Side-chain replacements in a minibinder against a MarR family regulator

The target was a MarR family transcriptional regulator from Mesorhizobium.

Target sequence: MPLSREEPPKKPPLIGALLRVPAMAIHRKLIRDLRASGFEDLSPPHMAVIQYPGPDGLRPSALAERAAMSKQAMNQLLKTLEAMGYITRSAAPDESGGTVVHFTDRGRAAYQKMADILLDVEREWAQELGQKRFTELKTLLGDLWDTPLIR

Starting binder sequence: MSKKDKEFVEKATKLAKDLAAAMRDPIAEEYLLYFIEQFAQGNISKKEAIDILLHLAKPFQGFMKASGEYEKEVEKRFKEFFDYLKKVKAE

Predicted structure:
């Protein structure tokens, strides 16, 4: 007799878990490998600022909105990243009296390294799933990217 | 730091770690602990830290519900976390 007859089957994961769990695995690898590459002072909240598409030309309020963070949280992250040498602030070009954020050379180096690590993730996943199936996965996700369901 | 401030850091840290463990989410742990540490270092006020933590934890709760991972243990840890922070904020 199969042993599984005595327990109800677990519900299959819904699409939220199917997306969240692999995304968390990508995020863990990103942090680990970025730190191993000489960016040991970065922590996960800093990634909200320095990952794609980066902070260049954006106001702190726009970064807060993009990251789904309070203005207080984003201001603190930006202060820390500036002290650590990843970003600078300058006067906003529209003369509003506010500031805009830009990468330093170190910030751009971290950003570029993150891109390299993400390409490694894609190679690893394509190896695990097969290139054809991985490409189909990316195509399906890309098809959603520009729809009102996401944007 | 005052005695009350040290108690806040210790308790908030414990609750954040318990919550993140229940979520099986070490990244969420680092987010929550980052802002507790910013308070401990004197970079933000206790009120600011609490507001930030509450603002961060709400989307975490939503993701766990949407993913079907909002089980009894996870629900308990979110309740403990929210209740404690709201209590301290009201003091």
């Amino acid at each position: 007799m199969p042993l599984s007859r005595e327990e109800p089957p677990k519900k299959p994961p819904l699409i939220g878990a199917l997306l969240r769990v692999p995304a968390m695995a990508i995020h863990r690898k990103l942090i680990r490998d970025l730190r191993a590459s000489g960016f040991e002072d970065l922590s996960p909240p800093h990634m909200a600022v320095i990952q794609y598409p980066g902070p260049d030309g954006l106001r702190p309020s726009a970064l807060a909105e993009r990251a789904a963070m309070s203005k207080q949280a984003m201001n603190q992250l930006l202060k820390t990243l500036e002290a650590m040498g990843y970003i600078t602030r300058s006067a906003a070009p529209d003369e509003s009296g506010g500031t805009v954020v830009h990468f330093t050379d170190r910030g751009r180096a971290a950003y570029q390294k993150m891109a390299d690590i993400l390409l490694d993730v894609e190679r690893e996943w394509a190896q695990e799933l097969g290139q054809k199936r991985f490409t189909e996965l990316k195509t399906l996700l890309g098809d959603l990217w520009d729809t009102p369901l996401i944007r | 730091m005052s005695k009350k401030d040290k108690e806040f850091v210790e308790k908030a840290t414990k609750l954040a770690k318990d919550l993140a463990a229940a979520m099986r989410d070490p990244i969420a742990e680092e987010y929550l602990l980052y802002f507790i540490e910013q308070f401990a270092q004197g970079n933000i006020s206790k009120k600011e830290a609490i507001d930030i933590l509450l603002h961060l934890a709400k989307p975490f709760q939503g993701f766990m519900k949407a993913s079907g991972e909002y089980e009894k243990e996870v629900e308990k840890r979110f309740k403990e976390f929210f209740d404690y922070l709201k209590k301290v904020k009201a003091e």

All structures and binding effects described here were computed, and none was measured.

The first mutant carried I52Y, in helix 3 of the binder, and was predicted to bind far less well than the starting design, which served as the initial template. The isoleucine had rested against target Q72 and A73. With tyrosine there, the binder could not be placed reliably on the target, so there were no new contacts to inspect. A large ring with a polar tip may simply have been a poor match for this spot.

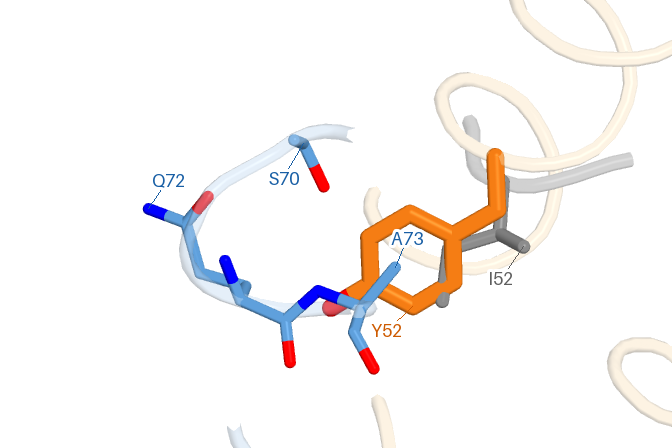
Binder replacement I52Y is shown with the old side chain in gray, the new one in orange, and target S70, Q72 and A73 in blue. In every panel, a dashed line is a polar contact in that particular model; the discussion ignores those that don't recur across predictions.

E30W, in helix 2, had an unfavorable effect on modelled binding. The tryptophan kept the glutamate's contact with target P44 and also reached target I31, but binder Y31 lost its hydrogen bond to the backbone of target P44. The added nonpolar contact apparently did not make up for losing that bond or the negative charge.

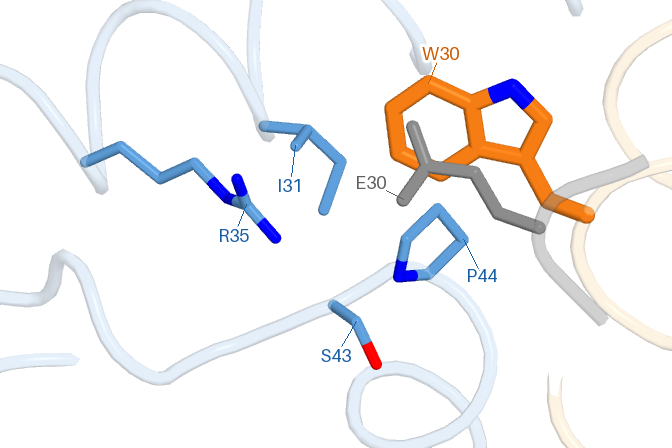
Binder replacement E30W is shown with target I31, R35, S43 and P44.

The F35Y mutant, also altered in helix 2, had lower predicted affinity than the template. The phenylalanine had lain against target A73 and L77. Tyrosine kept those neighbors, added target M69 and Q76, and hydrogen-bonded to the backbone of A73. Meanwhile, binder Y31 lost its hydrogen bond to the target P44 backbone, and binder Y34 lost its bond to target H46. Accommodating the hydroxyl seems to have disturbed the rest of the helix's binding face.

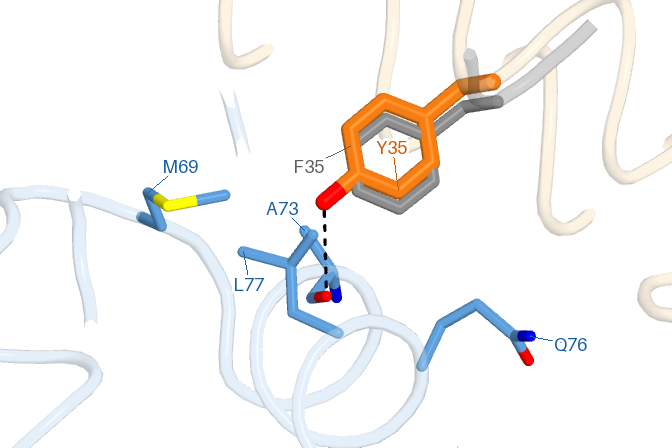
Binder replacement F35Y appears beside target M69, A73, Q76 and L77.

At the same position, F35I left the binder far inferior to the template in computed binding. Where the ring had covered target A73 and L77, there was now no dependable model of the complex. Isoleucine is hydrophobic too, but it is shorter and branches near the backbone, which suggested that reach and shape mattered here.

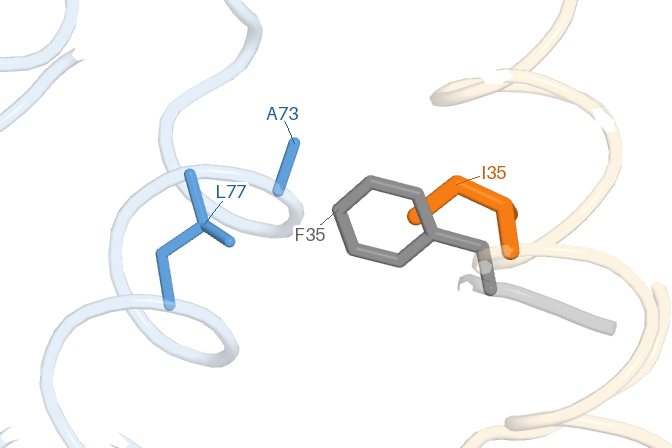
Binder replacement F35I is shown with target A73 and L77.

The replacement E30M was predicted to be unfavorable for binding. Methionine touched target P44 just as glutamate had, so the contacts did not explain the drop. Since both methionine and tryptophan removed a carboxylate, the charge may have been useful near the target's arginines.

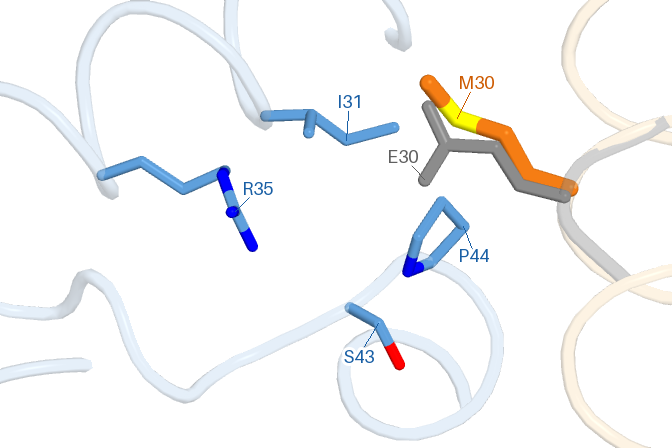
Target I31, R35, S43 and P44 are drawn around binder replacement E30M.

A double mutant, E30N with F35M, had much lower computed affinity than the template. The original side chains had tied helix 2 to target P44 and to target A73 and L77, respectively, and the mutant had no convincing bound arrangement. Giving up both the charge and the ring could plausibly account for this, but the blame could not be divided between them.

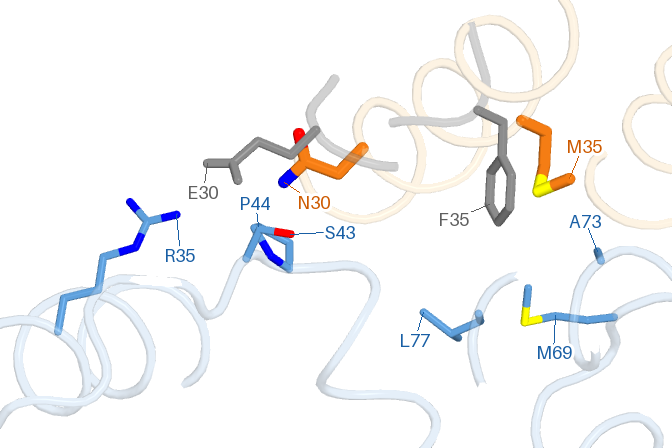
Binder replacements E30N and F35M are shown with target R35, S43, P44, M69, A73 and L77.

P59N, in helix 3, made the binder superior to the template in predicted binding. The proline had made no consistent contact with the target, whereas asparagine hydrogen-bonded to the backbone of target A68. Removing a proline may also have relieved strain in the helix. Together these effects seem to have outweighed the loss of binder I27's contact with target R28 and of binder Y31's bond to the target P44 backbone. This mutant became the template.

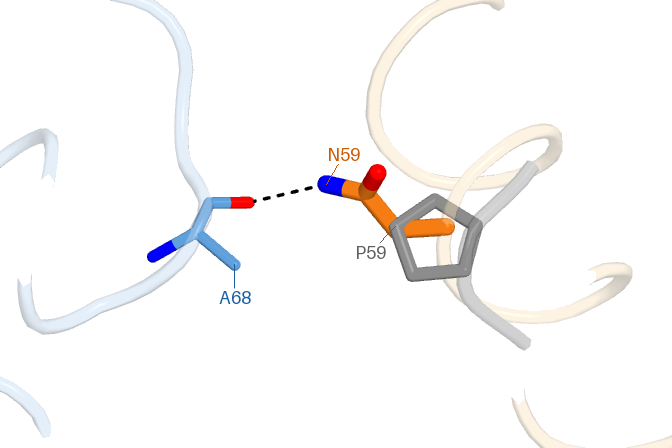
Binder replacement P59N is shown beside target A68.

On that background, P26D, near the start of helix 2, had a favorable effect on modelled binding. Proline had only grazed target R28, while aspartate lay against it and formed a salt bridge. Hydrogen bonds also appeared between the backbone of binder M23 and target R20, and between binder H55 and the backbone of target S70, although binder S67 lost contact with target A17. Pairing an acid with the arginine was the likeliest source of the gain. The template now carried both P59N and P26D.

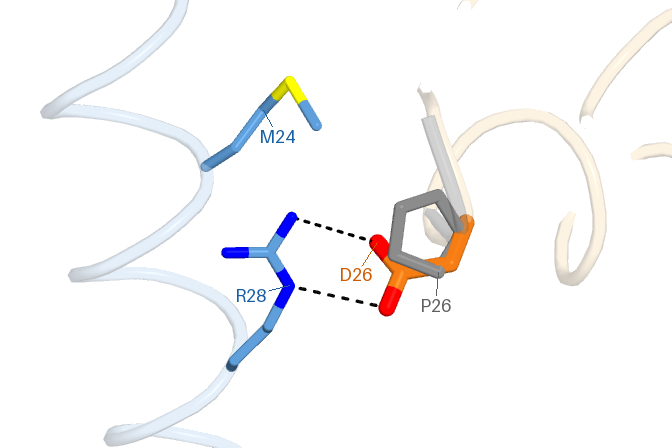
Binder replacement P26D appears with target M24 and R28.

The H55F mutant, altered in helix 3, had a predicted affinity similar to the template's. Phenylalanine sat against target M69 and S70 as histidine had, but could not make the hydrogen bond to the S70 backbone. Either that bond contributed little or the more hydrophobic ring compensated for it. The template kept its histidine.

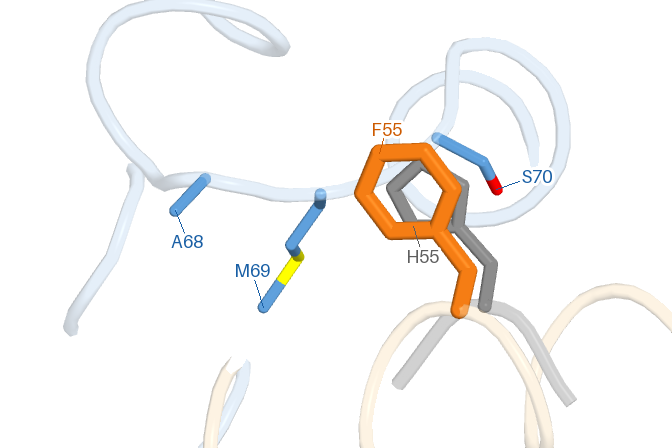
Binder replacement H55F is shown with target A68, M69 and S70.

M64Q, further along helix 3, left the binder on par with the template in computed binding. Methionine had only brushed target R20, and glutamine found no lasting partner. The bond between the binder M23 backbone and target R20 disappeared at no evident cost. The position looked peripheral, and the replacement was not kept.

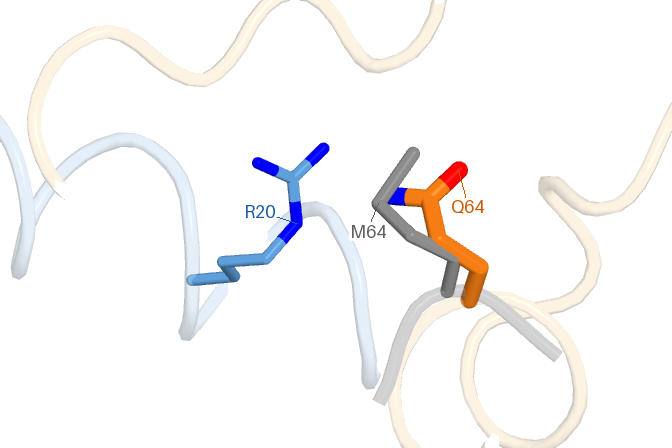
Binder replacement M64Q is shown near target R20.

The modelled effect of D51S, also in helix 3, was roughly neutral. Aspartate had made only marginal contact with target Q72, and serine formed a hydrogen bond to it. Such a bond may gain little when both partners could equally well bond to water. The template stayed as it was.

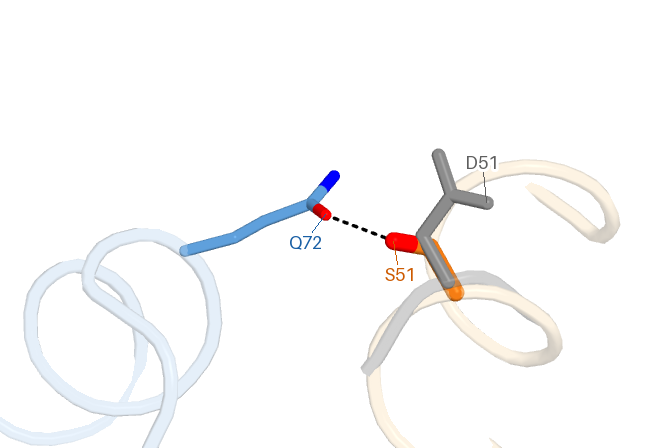
Binder replacement D51S appears beside target Q72.

Back in helix 2, the F35V mutant had far lower predicted affinity than the template. In that template the phenylalanine touched target A73, Q76 and L77, but with valine no trustworthy placement of the binder emerged. As with isoleucine, a short, branched side chain probably could not cover this stretch of target helix.

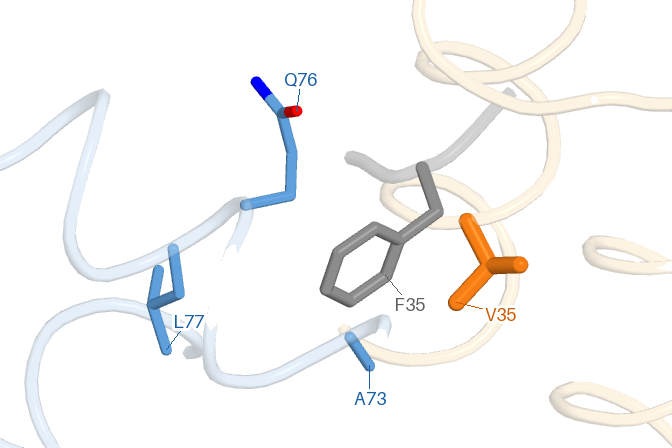
Binder replacement F35V is shown with target A73, Q76 and L77.

F35H made the binder greatly inferior to the template in modelled binding. Histidine retained target A73 but lost Q76 and L77, and binder Y34 no longer leaned on target H46. A flat ring was evidently not enough if it was smaller and more polar. Taken together, the variants at binder position 35 pointed to a site that suited both the size of phenylalanine and its wholly nonpolar ring.

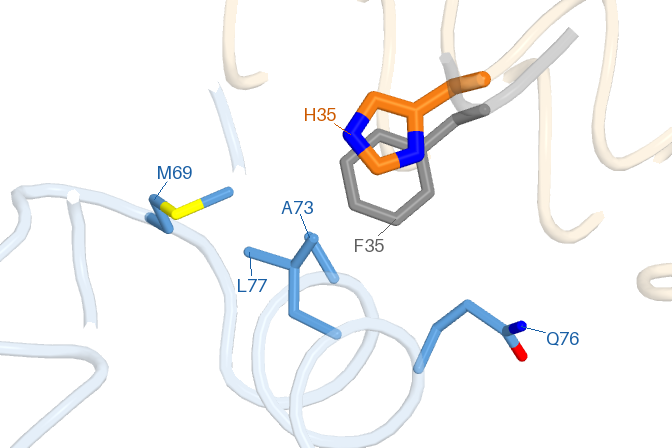
Target M69, A73, Q76 and L77 are drawn around binder replacement F35H.

I52T was computed to be strongly unfavorable for binding. Threonine kept the isoleucine's contact with target A73 but not with Q72, and changes spread across the interface. Binder Y34 lost a hydrogen bond to target T80, while target Q76 lost its contact with binder F35 and its hydrogen bond to binder Q38. In exchange, binder E30 formed a salt bridge with target R35, binder F35 reached target M69, and binder H55 bonded to the target A68 backbone. With both tyrosine and threonine faring badly, isoleucine's moderate size and nonpolar surface appeared to help seat the binder.

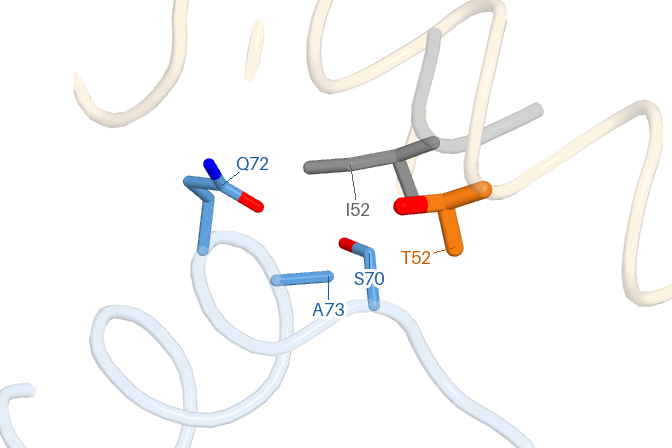
Binder replacement I52T is shown with target S70, Q72 and A73.

The mutant combining L56F in helix 3 with E69K in a loop had much lower predicted affinity than the template. Phenylalanine settled against target M69, which leucine had scarcely reached. Lysine, however, held no steady contact, whereas glutamate had touched target A17 and formed a salt bridge with target R20. The binder shifted, bringing its I27 onto target P44 and its E30 into a salt bridge with target R35. It also lost the bond from its M23 backbone to target R20 and the contacts of its Y31 and F35 with target M69 and A73, respectively. Charge reversal beside an arginine was a natural suspect, though neither replacement was tested alone.

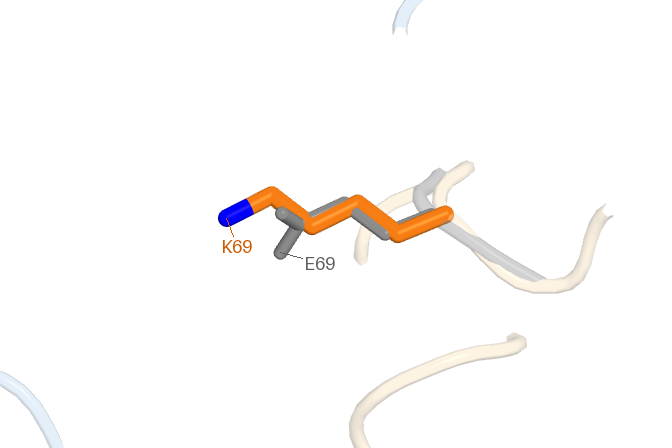
Binder replacement E69K is shown with the old binder overlaid on the new pose and no target residue near enough to be drawn.

Y34M in helix 2, together with I52M in helix 3, left the binder far inferior to the template in predicted binding. The tyrosine had lain against target P45, H46 and L77 and hydrogen-bonded to H46 and T80, while the isoleucine had covered target Q72 and A73. The mutant gave no reliable bound structure. Flexible methionines may have been poor substitutes for these more rigid shapes, but their separate effects were unknown.

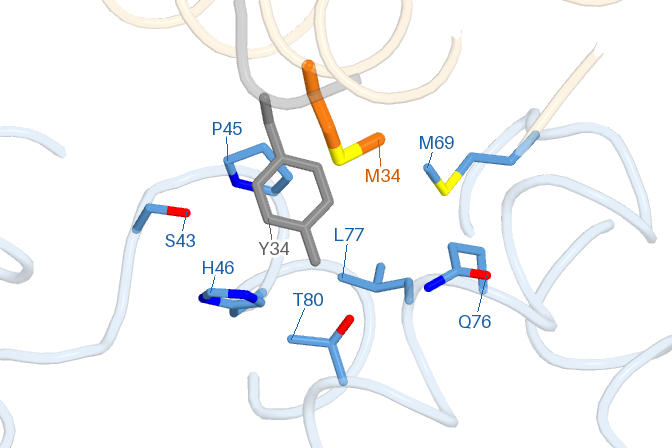
Binder replacement Y34M appears with target S43, P45, H46, M69, Q76, L77 and T80.

Pairing Y34F with E48Q, in helix 3, had a favorable effect on computed binding. Phenylalanine gave up the tyrosine's hydrogen bonds and its contact with target H46, but stayed against target P45 and L77 and now rested on T80. Binder residue 48 only skimmed target Q72, whether as glutamate or glutamine. The ring may have mattered more than its hydroxyl, which is costly to take out of water, although removing the charge at position 48 could also have helped. Neither replacement could be credited alone, and both were carried forward.

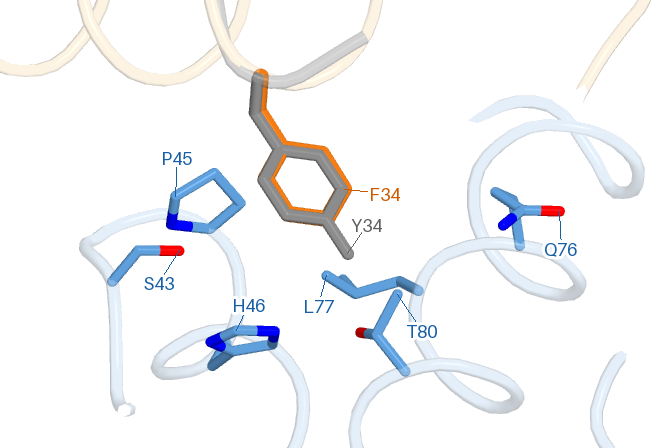
Binder replacement Y34F is shown with target S43, P45, H46, Q76, L77 and T80.

That mutant was the best design overall. It carried P26D, Y34F, E48Q and P59N, had a confidently modelled interface, and was predicted to bind far better than the starting design.

Final binder sequence: MSKKDKEFVEKATKLAKDLAAAMRDDIAEEYLLFFIEQFAQGNISKKQAIDILLHLAKNFQGFMKASGEYEKEVEKRFKEFFDYLKKVKAE

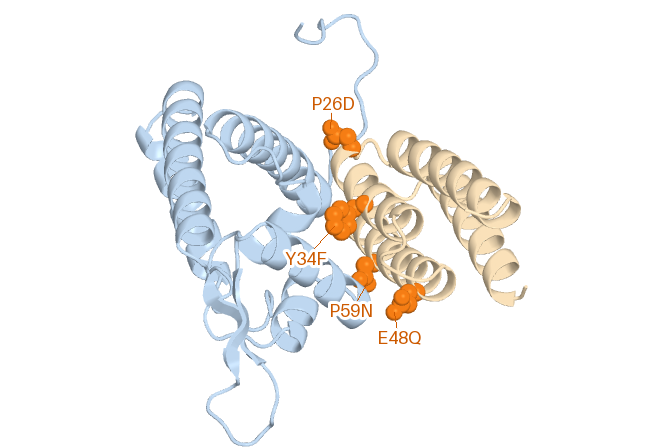
The whole final complex is shown with the target in pale blue, the binder in pale orange, and the side chains from P26D, Y34F, E48Q and P59N as orange spheres.

For this target, the predictions favored a closely fitted nonpolar center. Binder F35, against target A73 and Q76, and binder I52, against target Q72 and A73, tolerated none of the replacements tried. Beside them, the preferred design had aromatic rings at binder position 31, on target P45 and M69, and at position 34, on target P45, L77 and T80. The hydroxyl at position 34 was dispensable, at least alongside E48Q. At binder position 55, histidine and phenylalanine served about equally against target M69 and S70.

Around that center, the predictions favored acids facing the target's arginines, with binder D25 and E69 paired to target R20 and binder D26 to target R28. They also favored glutamate at binder position 30, next to target P44, and asparagine at position 59, bonding to the target A68 backbone. Binder Q38 supplied a hydrogen bond to target Q76, though like D25 and Y31 it was never varied.

The changes to avoid, on these predictions, were shorter, branched or more polar side chains at binder position 35, a bulky ring or a small polar residue at 52, hydrophobic residues at 30, and probably a positive charge at 69. Added contacts alone were a poor guide, since several mutants gained them with no improvement in predicted binding. The single replacements that helped gave a nearly idle binder position a polar partner on the target while leaving the central packing in place.